Side-chain replacements in an antibody Fv against a ribbon-helix-helix protein

The target is a bacterial ribbon-helix-helix domain-containing protein.

Target sequence: MNDGARLDARNVKRSLSIAGHSTSISIEEPFWRALKALAAEENISLATLVARIDGERKEIGLSSALRLHVLRALQEKTAR

Starting Fv, numbered sequentially along each chain: VH: QVQLQESGPGLVKPSQTLSLTCSFSGFSSKYNYTVNGWIRQPSGKGLEWLAYIFSKRLTQYNPSLKSRLTISKDTSKNQVSLKITSVTAADTAVYFCARSERAKGYYWGQGTLVTVSS VL: DIQMTQSTSSLSASVGDRVTITCRASQRTDDFVAWYQQKPGKAVKLLIYYTSNLLSGVPSRFSGSGSGTDYTLTISSLQQEDFATYFCQQIEDNPFTFGQGTKLEIK

Here is the predicted structure of the unmutated complex.
Amino acid sequence: MNDGARLDARNVKRSLSIAGHSTSISIEEPFWRALKALAAEENISLATLVARIDGERKEIGLSSALRLHVLRALQEKTAR
Amino acid sequence: QVQLQESGPGLVKPSQTLSLTCSFSGFSSKYNYTVNGWIRQPSGKGLEWLAYIFSKRLTQYNPSLKSRLTISKDTSKNQVSLKITSVTAADTAVYFCARSERAKGYYWGQGTLVTVSS
Amino acid sequence: DIQMTQSTSSLSASVGDRVTITCRASQRTDDFVAWYQQKPGKAVKLLIYYTSNLLSGVPSRFSGSGSGTDYTLTISSLQQEDFATYFCQQIEDNPFTFGQGTKLEIK
């Protein structure tokens, strides 16, 4: 297993305050950076973006919903 | 062309409920990120953020006012509403609605004055 | 709560001047700071988001910078239409507080 060379793939635990509650998220750094960039583009906090995605995700785990959100956003930027 | 228009009562008596409506047009409903919000500006003072709404079930409120605020959204009418219960003179302000669409911009209405007076 | 302080309430300058407006946060904001322009009788305009990102359609003479607790809005060459009040806002943590504003008066 090569975990250090070309992959910034370590799953890191992060904390956010959402509506006065601490929420913990485990996600890889490239996705975290992308989420910050997306929140910045919308002029909302990262906690606000995460809360929205959490509220819309239905049965998908939060970290998976966040990664899918990043993927969809990148697909929209490269679409025709 | 993006348009936002606040509508409110102008004058409200103390202890009553203040109701505001924001009508918007010219926005695309197909984008994933729309945020509607309310901000107010008391006379001679700065801006105070009140609330955001993302969907009927996902809202954020300023904690100092949360017990008195209700934000709601009617997508069929392109409207967002704010209610403030138990108003006092401290609630006299110009009230602005705002709406963002991802990557398109962040737009405010011109504001509507609400005066709380006997 | 994060407080935003604009130490200057009013600033006078001439057309062509370089103007800097400052804003200090009581806590770190991870650069989630926005700048707004308010003119009498007009809708408030977002100028800059995430400290330094210029909103599309805003003149390039406007710029933002800063980090941590200290943030600035700069107008590189002041124009007649830049007479306005400027507000900073932090959007790091609820409540999303504004500075008290800086009124820019043009001589």

All structures and effects described here come from computation, and none has been measured in the laboratory.

Variant 1. VH N32D alters a residue with a backbone hydrogen bond to target R52, and VH S100D one that grazes target E42. The pair scores far below the starting design, which remains the current lead. The model finds no reliable pose; repulsion between VH D100 and target E42 may contribute.

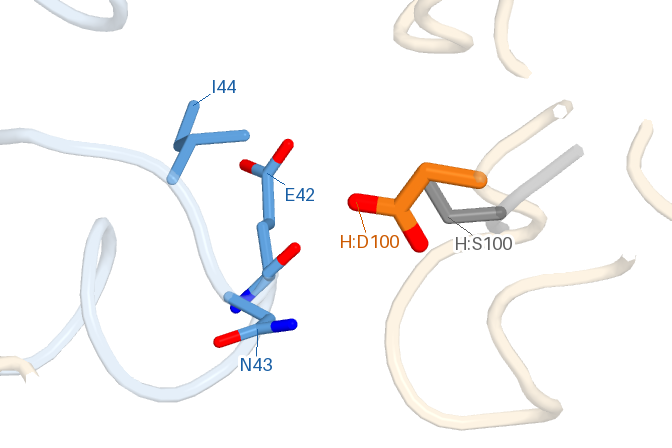
VH S100D near target E42, N43 and I44, with the old side chain gray, the new one orange and target residues blue. Only one of the repeated predictions is pictured each time, with dashes for its possible hydrogen bonds; the text goes by what most predictions agree on, which may be fewer bonds.

Variant 2. VH V35M, VL F32N and VL I91L replace residues that respectively brush target I44, rest on A39 and A40, and lie against N43 and I44. They are predicted to impair binding severely. No dependable complex emerges, so crowding by methionine and loss of the aromatic ring are only candidate explanations.

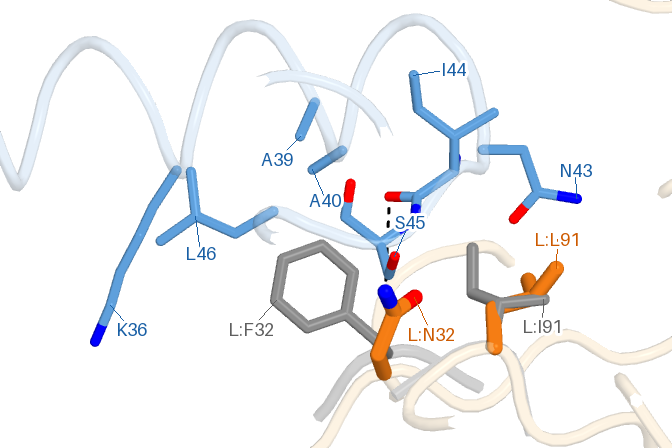
VL F32N and I91L beside target A39, A40, N43 and I44.

Variant 3. VH Y33F removes the hydroxyl from a tyrosine that contacts target E42 and R52 and hydrogen-bonds to H69, while VH V35T changes the valine grazing target I44. The variant scores above the start and becomes the current lead. VH F33 meets target L49, R52 and H69, and VH T35 settles against I44. Threonine may suit this partly polar site by adding a hydroxyl without adding bulk.

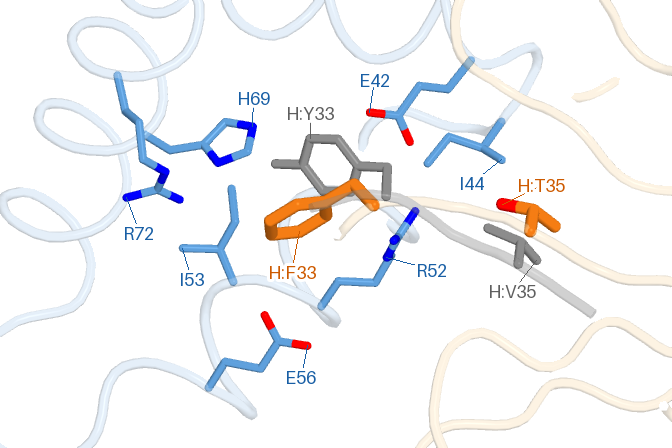
VH Y33F and V35T among target E42, I44, R52 and H69.

Variant 4. VH T34R, R102N and Y106K replace residues making, in order, a backbone hydrogen bond to target R52, a salt bridge to E76 and a faint contact with N43. The combination is predicted to be harmful. VH K106 presses on target N43, but VH R34 only skims R52 and VH N102 only skims E41. The lost polar bonds may cost more than these contacts repay.

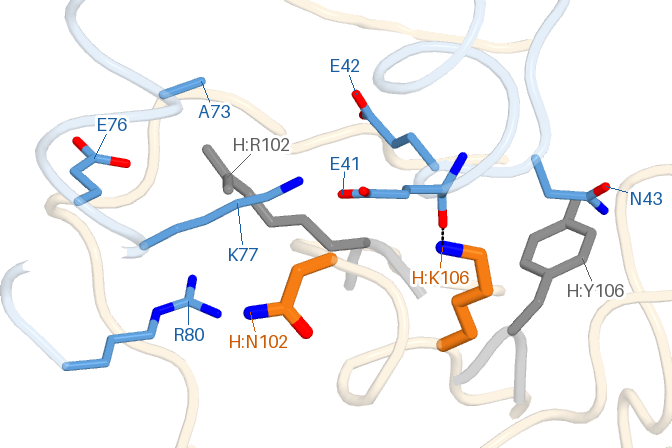
VH R102N and Y106K with target E41, N43 and E76.

Variant 5. VH F54E and L58D change two residues lying on target R52, the first also on T48, and VH A103L enlarges one just reaching target E41. By the model, this variant is far less likely to bind. Its placement is uncertain, but acids seem poor substitutes for hydrophobic packing here, even beside an arginine.

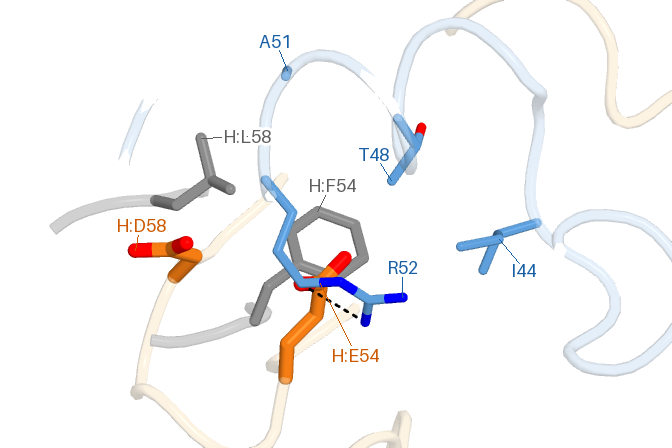
VH F54E and L58D near target T48, A51 and R52.

Variant 6. VH F54D replaces the ring against target T48 and R52, and VL I91S shortens the side chain against target N43, I44 and S45. The pair scores far below the current lead. Without a trustworthy pose, the loss of hydrophobic surface from both chains is a tentative explanation.

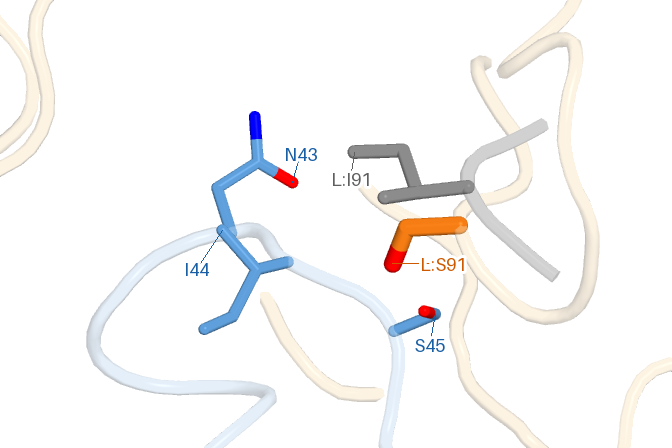
VL I91S beside target N43, I44 and S45.

Variant 7. VH F33Y restores the hydroxyl on the ring touching target L49, R52 and H69, and VH F54W enlarges the ring on target T48 and R52. Predicted binding is about unchanged, and neither replacement is kept. VH Y33 still meets target R52 and H69, and VH W54 keeps both partners, suggesting that these positions accept different aromatics.

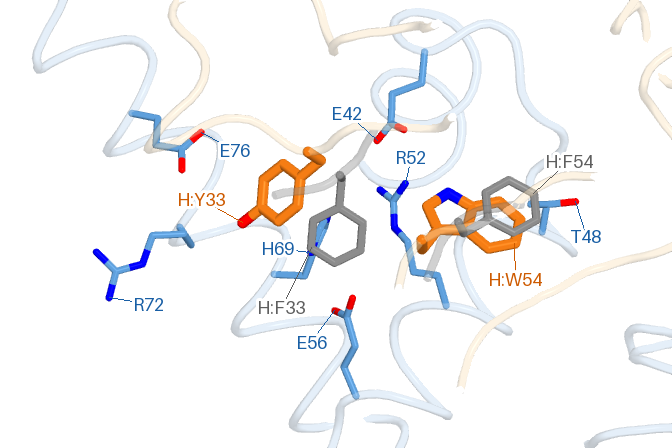
VH F33Y and F54W with target T48, R52 and H69.

Variant 8. VH A103I enlarges the alanine grazing target E41, VL D30S removes the acid paired with target K36, and VL I91S trims the isoleucine on target N43 through S45. The set is predicted to be harmless but is not adopted. The salt bridge disappears, VH I103 reaches target E76, and VL S91 retains target N43 and I44 while bonding backbone to backbone with S45. This tolerance of serine points to VH F54D as the likelier problem in variant 6.

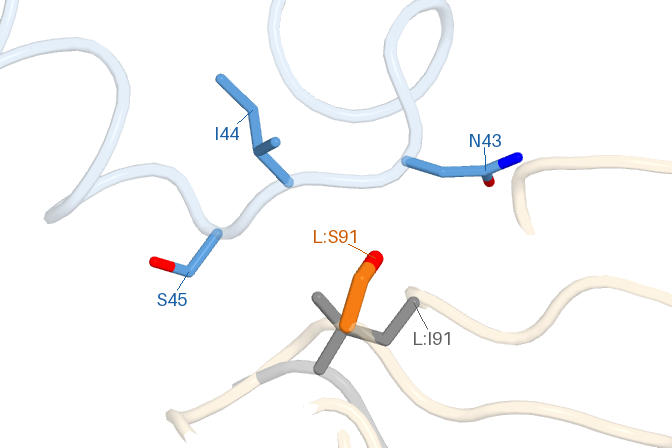
VL I91S at the target loop of N43, I44 and S45.

Variant 9. VH Y31M and VL Y50V remove tyrosines resting on target E76 and A40, respectively. Together they are predicted to be very harmful. The model cannot place the Fv with confidence; perhaps valine is too short to cover the helix surface around target A40, though the two effects cannot be separated.

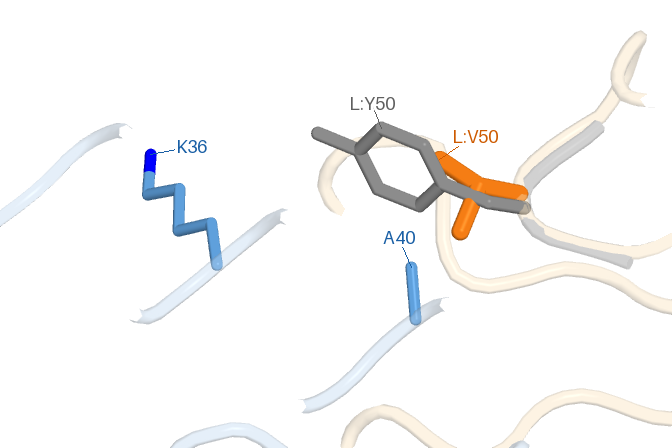
VL Y50V, laid onto the earlier design's pose, near target K36 and A40.

Variant 10. VH Y31F, Y52L and R102G replace a tyrosine on target E76, another brushing N43, and the arginine salt-bridged to E76. They are predicted to improve binding, and all three pass into the current lead. VH F31 has no stable contact and VH G102 hardly reaches target E41, but VH L52 packs against target T48. Target E42 gains a hydrogen bond from VH T35 and contact with VH S100, while VH Y106 closes on target N43. This closer fit may outweigh the missing salt bridge.

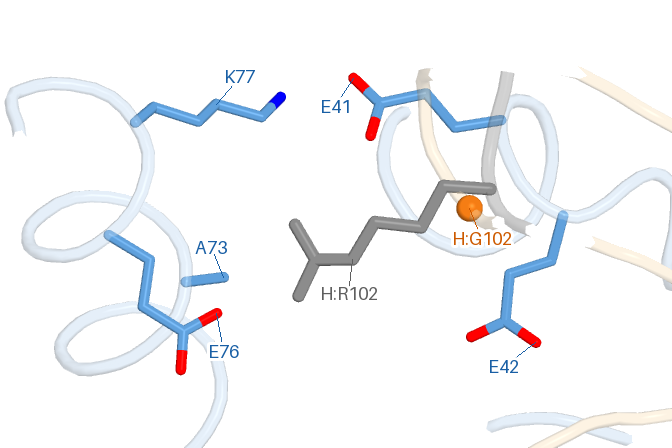
VH R102G with target E41, E42 and E76.

Variant 11. VH L52Y reverts the leucine on target T48, and VL I91K puts a charge where isoleucine meets target N43 and I44. The variant is far less likely to bind, by the model, and yields no credible pose. Earlier leads carry VH Y52, so suspicion falls on the lysine, which may be costly to bury against this loop.

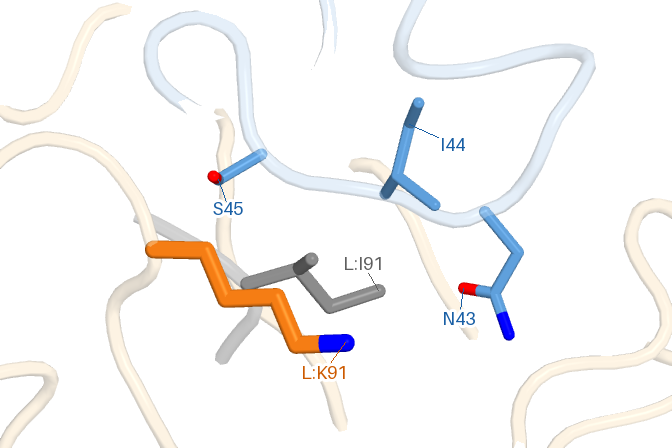
VL I91K near target N43, I44 and S45.

Variant 12. VH G102F adds a ring where glycine skims target E41, and VL I91S shrinks the side chain on target N43 and I44. The pair scores above the current lead and takes its place. VH F102 spreads across target H69, R72, A73 and E76, and VH A103 joins it on the last two. VL S91 makes only light contacts. The ring is the likelier source of the gain, since the small target A73 should leave room for it among longer side chains.

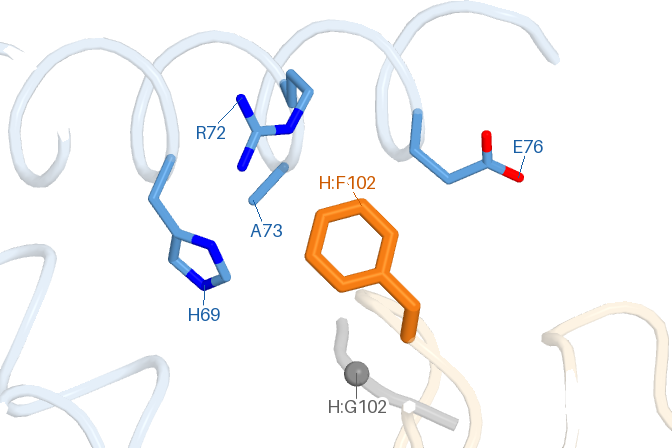
VH G102F with target H69, R72, A73 and E76, the old binder laid onto the new pose.

Variant 13. VH F102S removes that ring from the target helix. It comes with VL Y50R, at a tyrosine on target K36 and A37, and VL F96Y, at a ring on target N43 through S45. The set is predicted to impair binding greatly, and no pose is convincing. Lost aromatic packing and repulsion between the new arginine and target K36 are both plausible causes.

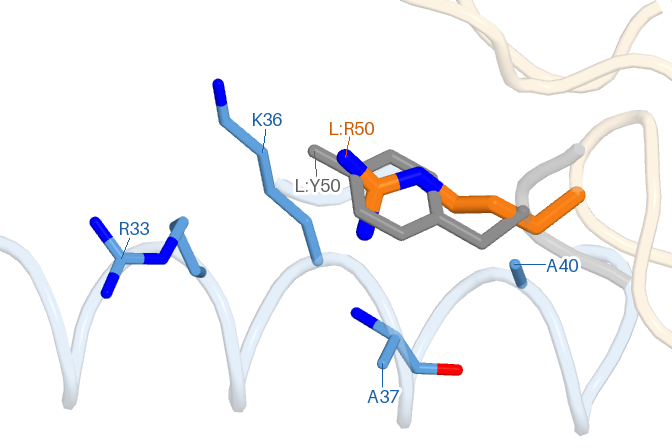
VL Y50R beside target R33, K36, A37 and A40.

Variant 14. VL D30N neutralizes the partner of target K36, VL E92Y changes a residue with no lasting contact, and VL F96L replaces the ring on target N43 through S45. The variant scores about level with the current lead and is not retained. The salt bridge goes, while VL Y92 and L96 merely brush target S45 and N43, respectively. VL Y50 regains target A40, which may partly compensate.

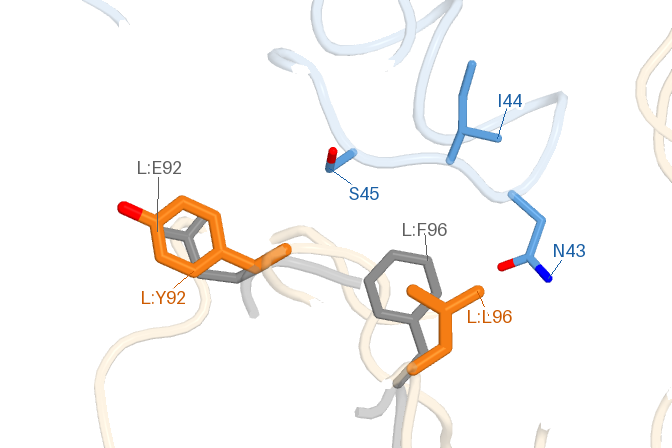
VL F96L and E92Y near target N43, I44 and S45.

Variant 15. VL F32T replaces a ring on target K36 and A40, and VL S56T alters a serine hydrogen-bonded to target R80. The pair is predicted to be harmless, and the current lead stands. Neither threonine holds a contact, but VH K30 and F31 pick up target E76 as VH A103 and K104 release it. These exchanges do not clearly explain the tolerance.

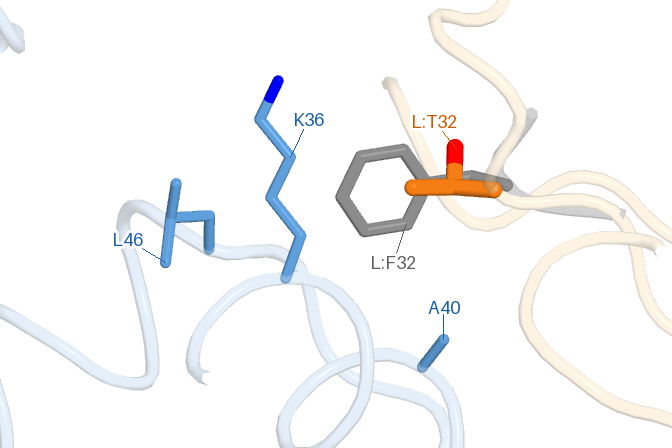
VL F32T with target K36, A40 and L46.

Variant 16. VH S100A, G105W and Y106S replace a serine against target E42, a glycine grazing E41 and a tyrosine covering E42 and N43. The result scores far below the current lead, with no well-defined complex. The replacements may strip packing from target E42 and N43, or tryptophan may distort a loop that relies on glycine's flexibility.

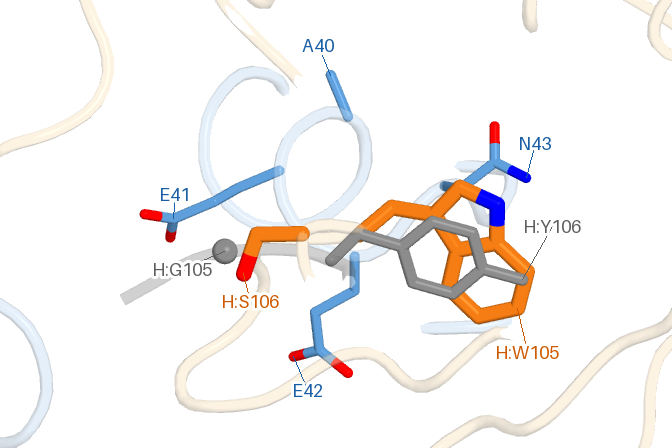
VH Y106S and G105W, laid onto the earlier design's pose, near target E41, E42 and N43.

Variant 17. VH F54S removes a ring now on target R52 and E56, and VL F32R replaces the one on target K36 and A40. Predicted binding stays about the same, and neither is carried forward. The pose shifts: VH S54 hydrogen-bonds to target E42, while VL R32 touches target A40 and bonds to the I44 backbone. These polar contacts may offset the lost packing.

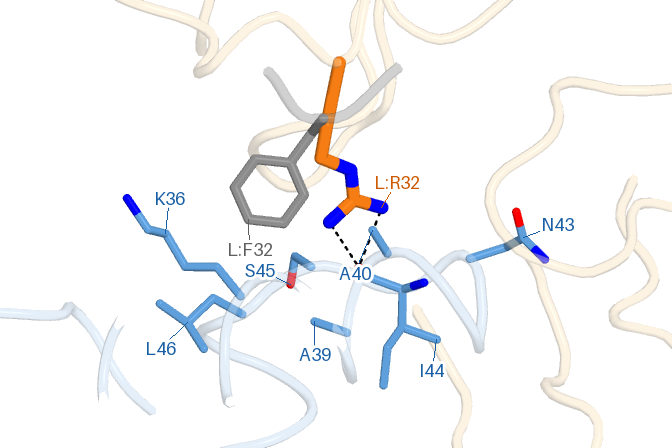
VL F32R among target K36, A40 and I44.

The best design overall is variant 12, which scores far above the start, with a moderately confident predicted interface. It differs from the start by VH Y31F, Y33F, V35T, Y52L and R102F, and VL I91S.

Final sequence: VH: QVQLQESGPGLVKPSQTLSLTCSFSGFSSKFNFTTNGWIRQPSGKGLEWLALIFSKRLTQYNPSLKSRLTISKDTSKNQVSLKITSVTAADTAVYFCARSEFAKGYYWGQGTLVTVSS VL: DIQMTQSTSSLSASVGDRVTITCRASQRTDDFVAWYQQKPGKAVKLLIYYTSNLLSGVPSRFSGSGSGTDYTLTISSLQQEDFATYFCQQSEDNPFTFGQGTKLEIK

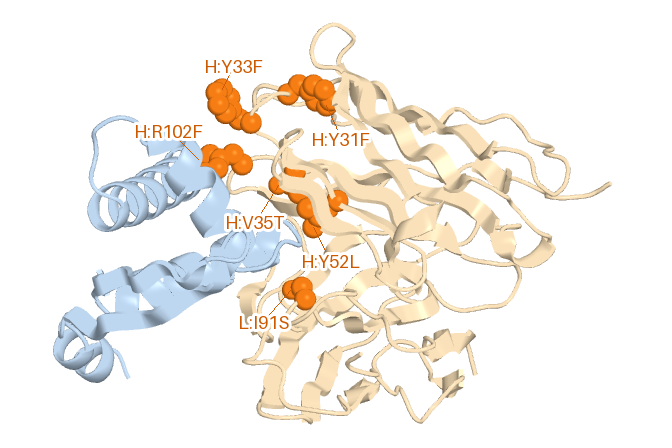
The final complex, with the target pale blue, the binder pale orange and side chains that differ from the start as orange spheres.

The predictions favor an aromatic ring at VH 102, lying across target H69, R72, A73 and E76. They also favor a close fit around target E42, N43 and I44, supplied by the small polar VH T35 and S100, the hydrophobic VH L52 and the aromatic VH Y106. Hydrophobic residues at VH 54 and 58 suit the surface around target R52, and VL Y49 and Y50 cover the helix from target K36 to E41. Serine is enough at VL 91, while the VL D30 salt bridge and the rings at VL 32 and 96 appear replaceable.

The predictions disfavor variants with acids at VH 54, 58 or 100, lysine at VL 91, bulky residues at VH 35 or 105, or loss of VL Y50 or VH Y106. Since every variant combines replacements, each of these preferences is an inference. Taken together, they favor fitting the target's shape over simply matching its charges.